# Shaping an antibody Fv against kinesin light chain 3

This site on Colletotrichum kinesin light chain 3 asks a binder to handle two kinds of chemistry: helices that mix charged side chains with leucines, and a terminal loop rich in aromatic and aliphatic residues. Every structure and outcome here is computed, and none rests on a binding measurement.

Target sequence: MHRQTLELKEKVLGLENPSTLASMNNLALVLDSQGKYEEAEQMHRQTLELKEKLLGPNHPSTIITRRNLQASLKFVCLFYI

Starting Fv: VH: QVQLVQSGAEVKKPGSSVKVSCKASGGIIRDLIISWVRQAPGQGLEWMGWIYPKYRLDNYAQKFQGRVIITADESSNTAYMELNSLKSEDTAVYYCAKPMREKKEKKKKKKKEHPPIWGQGTMVTVSS VL: DIVLTQTPLSLPVSLGDQASISCRSSQSVVDPNGDNLLHWYLQKPGQSPKLLIYKASNRLSGVPDRFSGSGSGTDFTLKISRVEAEDLGVYFCSQVSRDSDPTFGAGTKLELK

Co-folded model of the target and the binder:
Amino acid sequence: MHRQTLELKEKVLGLENPSTLASMNNLALVLDSQGKYEEAEQMHRQTLELKEKLLGPNHPSTIITRRNLQASLKFVCLFYI
Amino acid sequence: QVQLVQSGAEVKKPGSSVKVSCKASGGIIRDLIISWVRQAPGQGLEWMGWIYPKYRLDNYAQKFQGRVIITADESSNTAYMELNSLKSEDTAVYYCAKPMREKKEKKKKKKKEHPPIWGQGTMVTVSS
Amino acid sequence: DIVLTQTPLSLPVSLGDQASISCRSSQSVVDPNGDNLLHWYLQKPGQSPKLLIYKASNRLSGVPDRFSGSGSGTDFTLKISRVEAEDLGVYFCSQVSRDSDPTFGAGTKLELK
Repeated sequence: MHRQTLELKEKVLGLENPSTLASMNNLALVLDSQGKYEEAEQMHRQTLELKEKLLGPNHPSTIITRRNLQASLKFVCLFYI
Repeated sequence: QVQLVQSGAEVKKPGSSVKVSCKASGGIIRDLIISWVRQAPGQGLEWMGWIYPKYRLDNYAQKFQGRVIITADESSNTAYMELNSLKSEDTAVYYCAKPMREKKEKKKKKKKEHPPIWGQGTMVTVSS
Repeated sequence: DIVLTQTPLSLPVSLGDQASISCRSSQSVVDPNGDNLLHWYLQKPGQSPKLLIYKASNRLSGVPDRFSGSGSGTDFTLKISRVEAEDLGVYFCSQVSRDSDPTFGAGTKLELK
């Protein structure tokens, strides 16, 4: 459901549209809550790259997405060295 | 395969700073997470922080917050750890390491793992 | 931060003995996915630490099957069924939970009697 909605918004509105970005954020948070950490990380990463381009690295929305990516990475990148 | 080669041993005075380098080969530093840990003589390990240059992410251990700066230089394929306001308690071997990353692959039966890669260590001695 | 307490700190053995090393965490290291984020390393003299076991019980590829990890929540054990000379060194446990910075135990030195 969320993925299909995102795909439609991407086709109709484009990846840079605020509604599309909101859908990407929502899907990533749902994926995190379901334990789908690799998919969540990929979605957070894509969203972050777009927000850095459109809003800049210091915009509050960009900072939130970077924080979400950082949190998600703990489960994808197992930091045992 | 990725390899990490660190700068040589250093002797420092209290109050000074040290900057240890970690040069990657067989991989591009931008795409790597590089973690830093230290080990005082005869003691266990302490995690200091990590950097992920691709996403401009870093994370510092609370113990070292404000004293450690971790950076990466993509043009030289090298990560750096700088520790400021050195004390004798900072005498240790400092390691950089690429953590193990575990991925779930869709429709495949098994997670794929790449073992961690460690640098050879850099001895930093802080003495008067 | 989560404190990891290893016992014993020194474990004298003869080659061929079974060895058992304990790691106790000050709080649960279970992640939301149900995994125990507790790992085991061996450090031989003059070398960097080497990962042996991740997520409590998963042997890294190439690690002999005489090594086994067990436990959950806060209590974990590393066992070596038949100690060989190449197994001597210092064993560390570590944790990487979301609730703490990564931390390590103080180590257990496995050494000949």

Numbering is sequential along each chain. Antibody residues are marked heavy or light, and all others belong to the target. Each design is made from the parent, the best design so far.

## 1. Heavy M100F, light R98K

Heavy M100 in CDR-H3 lies against Y80, their backbones hydrogen bonded, while light R98 in CDR-L3 rests on F75. These changes leave predicted affinity about the same, and the parent stays.

The phenylalanine keeps contact with Y80 without the backbone bond, and the lysine only grazes K74 and F75. Neither original side chain appears essential.

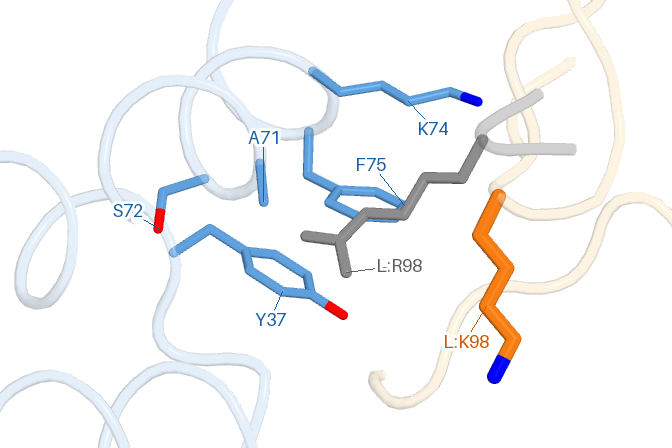
Light R98K near Y37, K74 and F75, with the old side chain gray, the new one orange and target residues blue. Only one of the repeated predictions is pictured each time, with dashes for its possible hydrogen bonds; the text counts only contacts that most of the models share.

## 2. Heavy Y52R, Y55L and E102N

In CDR-H2, heavy Y52 touches L73, and heavy Y55 sits among R45, L48, E49 and L69. Heavy E102 skims E38, V76 and Y80. The predicted change in binding is a decrease, so the design is dropped.

It has no reliable modelled placement. Losing aromatic cover over the helices may matter, but the changes cannot be separated.

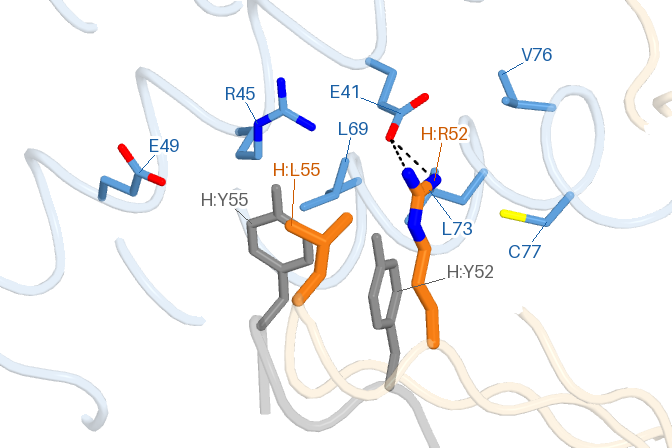
Heavy Y55L and Y52R with R45, E49, L69 and L73.

## 3. Heavy A97S and K103P

In CDR-H3, heavy A97 contacts I81, and heavy K103 lies against E38 and hydrogen bonds to it through the backbone. The computed effect is roughly neutral, and neither change is kept.

The serine has no stable partner, and the proline, which lacks a backbone NH, only brushes Y80. New contacts may compensate: heavy K104 packs against E38, and heavy W47 and light P102 reach I81.

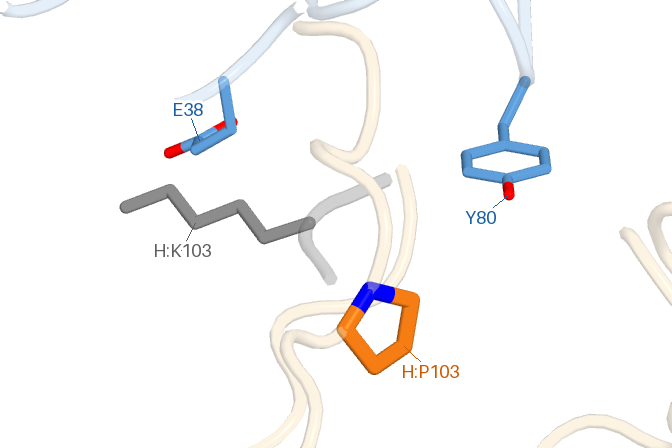
Heavy K103P with E38 and Y80.

## 4. Heavy Y55K, A97L and E105P

Heavy Y55 occupies the patch around L48 and L69, heavy A97 meets I81, and heavy E105 has no lasting contact. With the parent as the baseline, these changes lower predicted affinity and are discarded.

The binding position becomes uncertain. Lysine may be a poor substitute for a ring beside the positive R45, though a crowding leucine or a stiffer loop could also contribute.

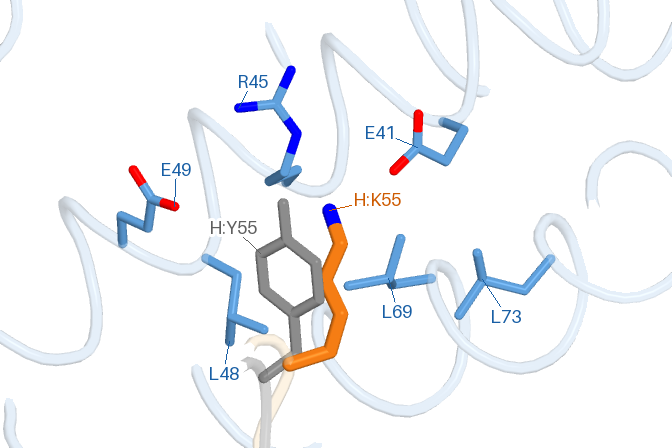
Heavy Y55K, laid onto the parent's pose, among R45, L48, E49 and L69.

## 5. Heavy W50M, L57Q and N59T

Heavy W50 contacts Q70 and F79, heavy L57 lies across R66, L69 and Q70, and heavy N59 grazes Q70. This variant is expected to bind worse, and the parent stands.

No dependable complex emerges to explain why. Giving up a broad ring and a leucine plausibly weakens nonpolar packing by CDR-H2.

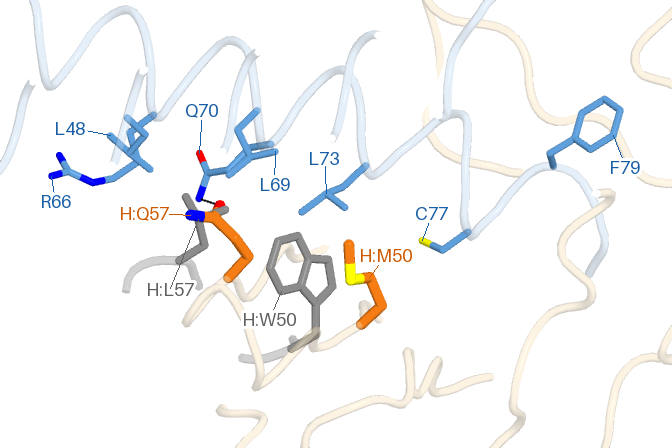
Heavy L57Q and W50M with R66, L69, Q70 and F79.

## 6. Heavy I33M and A97S, light S100N

Heavy I33 touches C77, heavy A97 touches I81, and light S100 has a backbone hydrogen bond to K74. Together the changes keep modelled affinity about level and are not carried forward.

The methionine adds L73 to its reach, while the serine and asparagine scarcely meet I81 and K74, respectively. Small gains and losses may cancel.

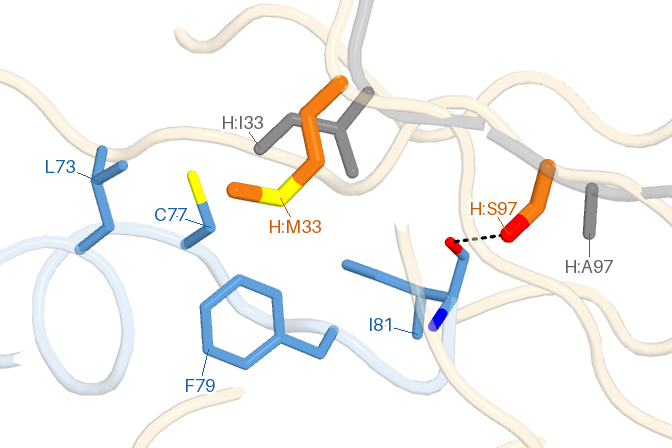
Heavy I33M and A97S with L73, C77, F79 and I81.

## 7. Light D31L and R98H

Light D31 in CDR-L1 has no stable contact, and light R98 rests on F75. Predicted binding shows a large increase, and this design becomes the parent.

Both new side chains pack against F75, and heavy R56 gains P57 and R66. Leucine can cover a phenyl ring without the cost of stripping water from a carboxylate. That is a likely explanation, although this pair alone cannot assign the credit.

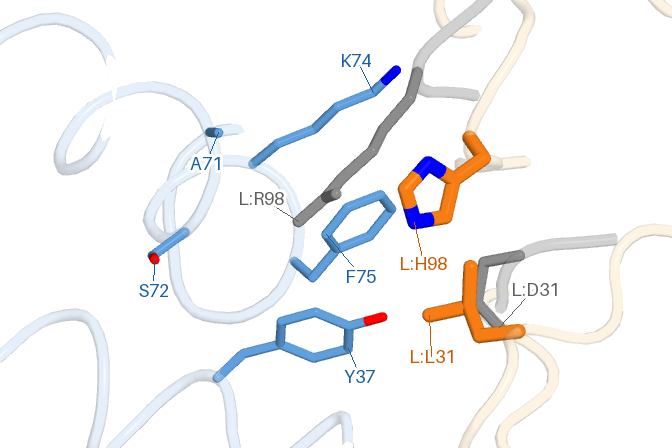
Light R98H and D31L around Y37, K74 and F75.

## 8. Heavy E113K, light H98R

Heavy E113 makes no lasting contact, and light H98 lies on F75. The predicted effect is about neutral, so the parent is retained.

The restored arginine also contacts F75, and the lysine finds no partner. This suggests that the previous gain depends little on the histidine.

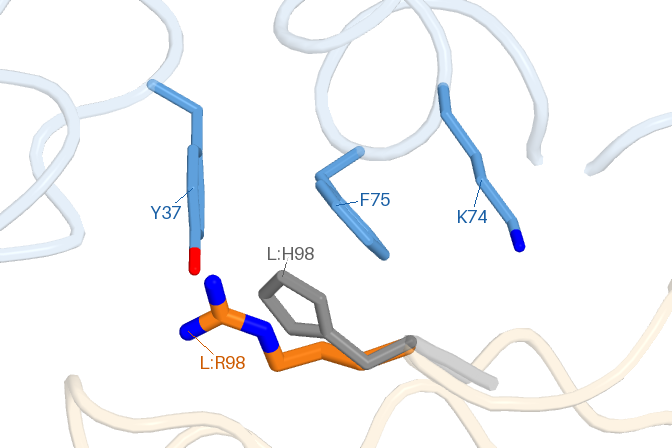
Light H98R with Y37, K74 and F75.

## 9. Heavy Y55G and L57S

Heavy Y55 fills its helical patch, with a hydrogen bond to E49 and a backbone bond to R66. Heavy L57 covers R66, L69 and Q70. Relative to the parent, predicted affinity falls sharply, and the changes are dropped.

The variant cannot be placed with confidence. Glycine and serine presumably offer too little surface to cover L69 and its neighbours.

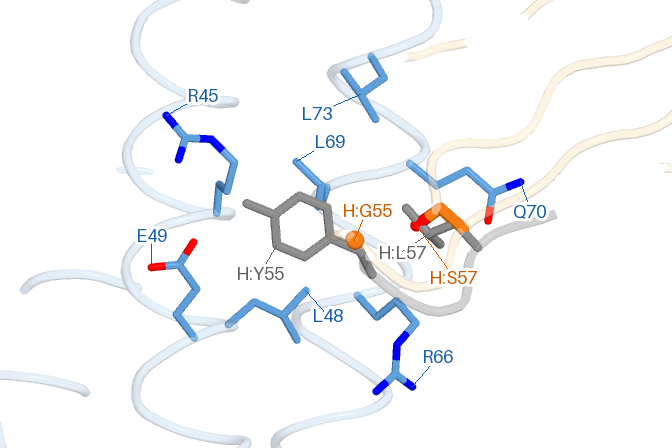
Heavy Y55G and L57S with L48, E49, R66, L69 and Q70.

## 10. Light L31D and N33Q

Light L31 covers F75, while light N33 touches G35 and hydrogen bonds to its backbone. This variant is predicted to bind far worse and is set aside.

The aspartate loses hold of F75, and the glutamine touches G35 and K36 without the bond. Read with designs 7 and 8, this supports a nonpolar residue at light position 31, though the lost bond may share the blame.

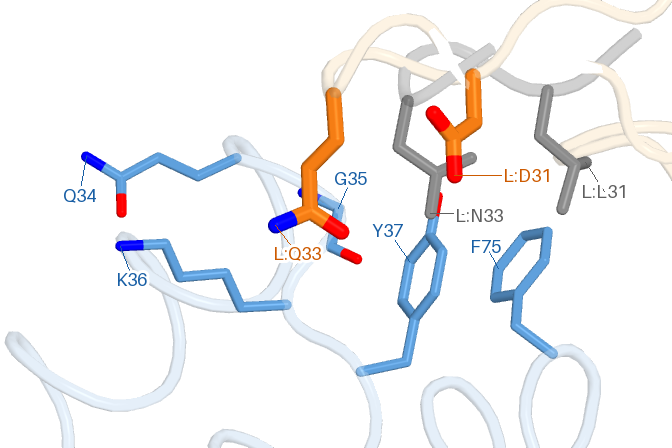
Light N33Q and L31D with G35, K36 and F75.

## 11. Heavy D58N and E102D, light P102L

Heavy D58 grazes Q70. Heavy E102 contacts V76 and Y80, pairing backbones with V76, and light P102 touches F79. These changes raise predicted affinity, and all pass into the new parent.

The aspartate keeps its predecessor's contacts and adds a hydrogen bond to Y80, perhaps because the shorter chain positions its carboxylate better. The leucine stays on F79, and the asparagine has no stable contact. No change is isolated as the cause.

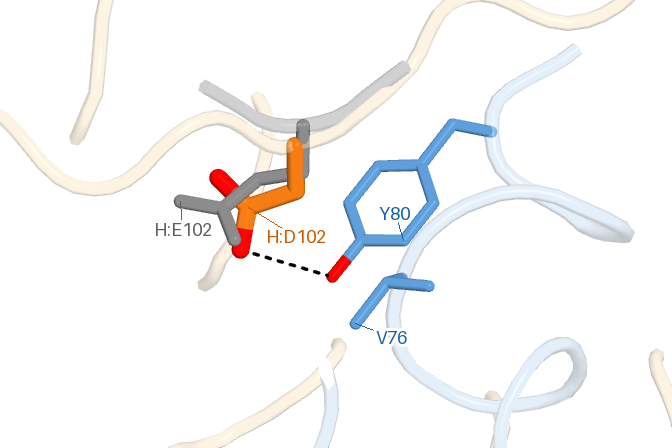
Heavy E102D with V76 and Y80.

## 12. Heavy P99W and P116V, light N33L

Heavy P99 sits against C77, L78 and I81, heavy P116 also meets I81, and light N33 bonds to the G35 backbone. The computed change in binding is a decrease, and the parent stays.

The tryptophan trades I81 for F79, the valine loses steady contact, and the leucine touches G35 without a hydrogen bond. A looser hold on the target's terminus, the missing bond, or both may be responsible.

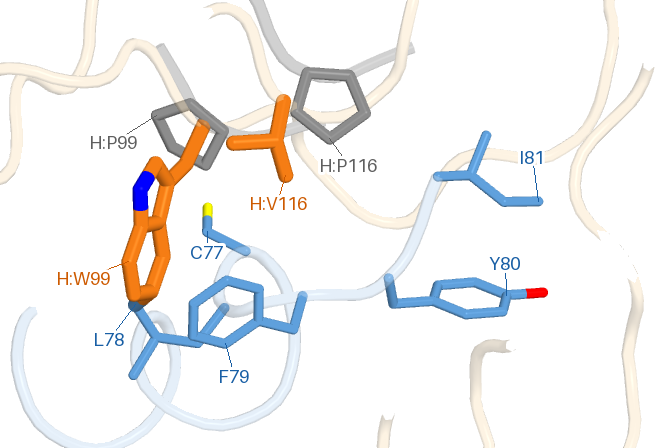
Heavy P99W and P116V with target residues C77 to I81.

## 13. Heavy Y52V, light K55L and D101W

Heavy Y52 contacts L73, light K55 contacts Y80, and light D101 has no consistent partner. The modelled effect on binding is unfavorable, so nothing is kept.

The valine retains L73 and the tryptophan reaches Q70 and K74, but the leucine leaves Y80 and heavy Y55 loses E49. The added bulk apparently fails to repay these losses.

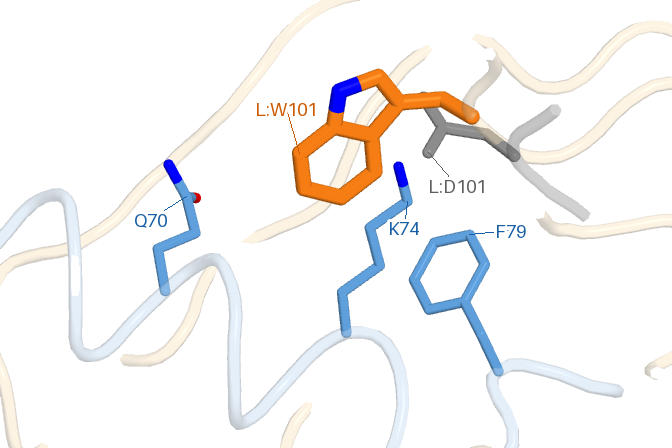
Light D101W with Q70, K74 and F79.

## 14. Heavy I28T and E113K, light P32T

Neither heavy I28 nor heavy E113 steadily engages the target, and light P32 only brushes S33 and Y37. Against the parent, predicted affinity rises, and this design replaces it.

Light T32 now lies against G35 and light N33 gains Y37, while both heavy positions remain unengaged. Removing the proline may let CDR-L1 settle closer, but indirect effects from the heavy changes remain possible.

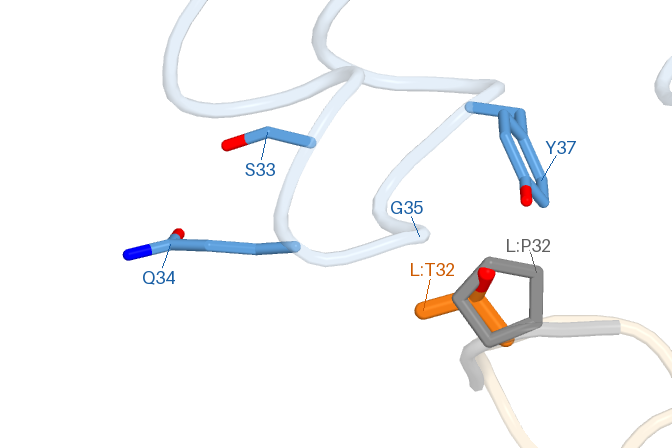
Light P32T with S33, Q34, G35 and Y37.

## 15. Heavy W50H and R56Y, light K55V

Heavy W50 spans Q70 and L78, heavy R56 touches P57 and R66, and light K55 meets Y80. This variant is expected to bind much worse and is not retained.

The histidine contacts K74 and C77 instead, the tyrosine has no stable partner, and the valine keeps Y80. Heavy I33 and heavy P99 also lose L78, suggesting that packing around the terminal loop is disturbed.

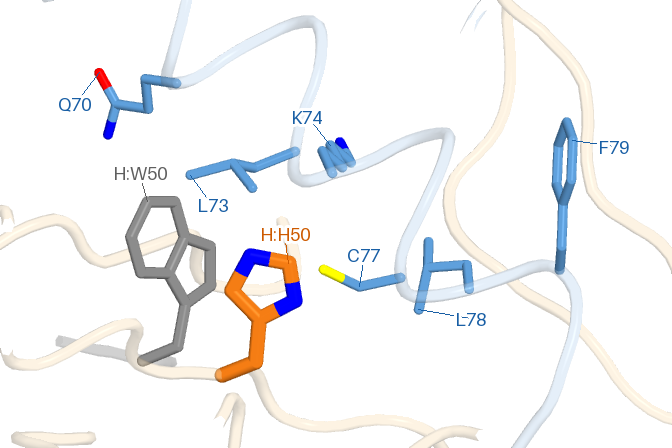
Heavy W50H with Q70, K74, C77 and L78.

## 16. Heavy L57D, light S100E and L102I

Heavy L57 covers R66, L69 and Q70, light S100 has a backbone bond to K74, and light L102 contacts F79 and I81. These changes greatly lower predicted affinity, and the parent stands.

The aspartate forms a salt bridge with R45, the glutamate keeps the K74 bond, and the isoleucine holds only F79. Heavy Y55 loses L48 and its bond to E49. The new charge pair probably cannot replace the lost nonpolar packing.

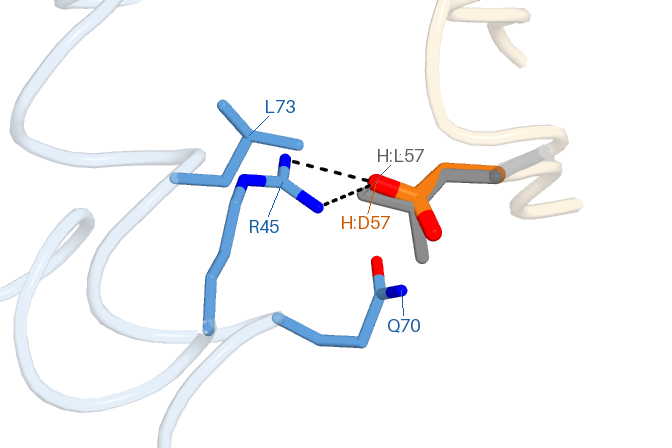
Heavy L57D, with the parent laid onto the new pose, near R45, Q70 and L73.

## The resulting Fv

Design 14 is the best overall, with far better predicted binding than the start. It carries heavy I28T, D58N, E102D and E113K, and light D31L, P32T, R98H and P102L.

Final Fv: VH: QVQLVQSGAEVKKPGSSVKVSCKASGGTIRDLIISWVRQAPGQGLEWMGWIYPKYRLNNYAQKFQGRVIITADESSNTAYMELNSLKSEDTAVYYCAKPMRDKKEKKKKKKKKHPPIWGQGTMVTVSS VL: DIVLTQTPLSLPVSLGDQASISCRSSQSVVLTNGDNLLHWYLQKPGQSPKLLIYKASNRLSGVPDRFSGSGSGTDFTLKISRVEAEDLGVYFCSQVSHDSDLTFGAGTKLELK

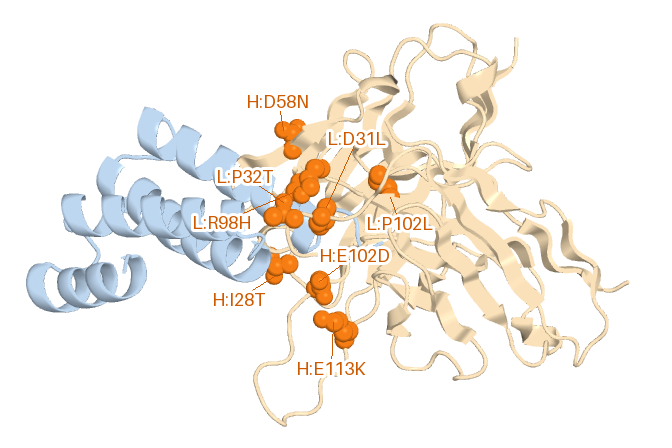
The final complex, with the target pale blue, the binder pale orange and side chains that differ from the start as orange spheres.

## What this target wants

On the helices, the predictions favor aromatic and nonpolar cover from CDR-H2: heavy W50 between Q70 and L78, heavy Y52 on L73, and heavy Y55 and heavy L57 around L69. At F75 they favor leucine over aspartate at light position 31, while light position 98 accepts histidine or arginine.

Along the terminal loop, they favor compact heavy P99 and heavy P116 beside I81, and aliphatic light L102 against F79 and I81. Short polar side chains suit the hydrogen bonding sites, with heavy D102 at Y80 and light N33, next to light T32, at the G35 backbone.

Because the changes come in groups, these preferences are inferences. The predictions argue against small or polar replacements at heavy position 57, removing the CDR-H2 tyrosines, and adding bulk or a salt bridge at the expense of existing packing.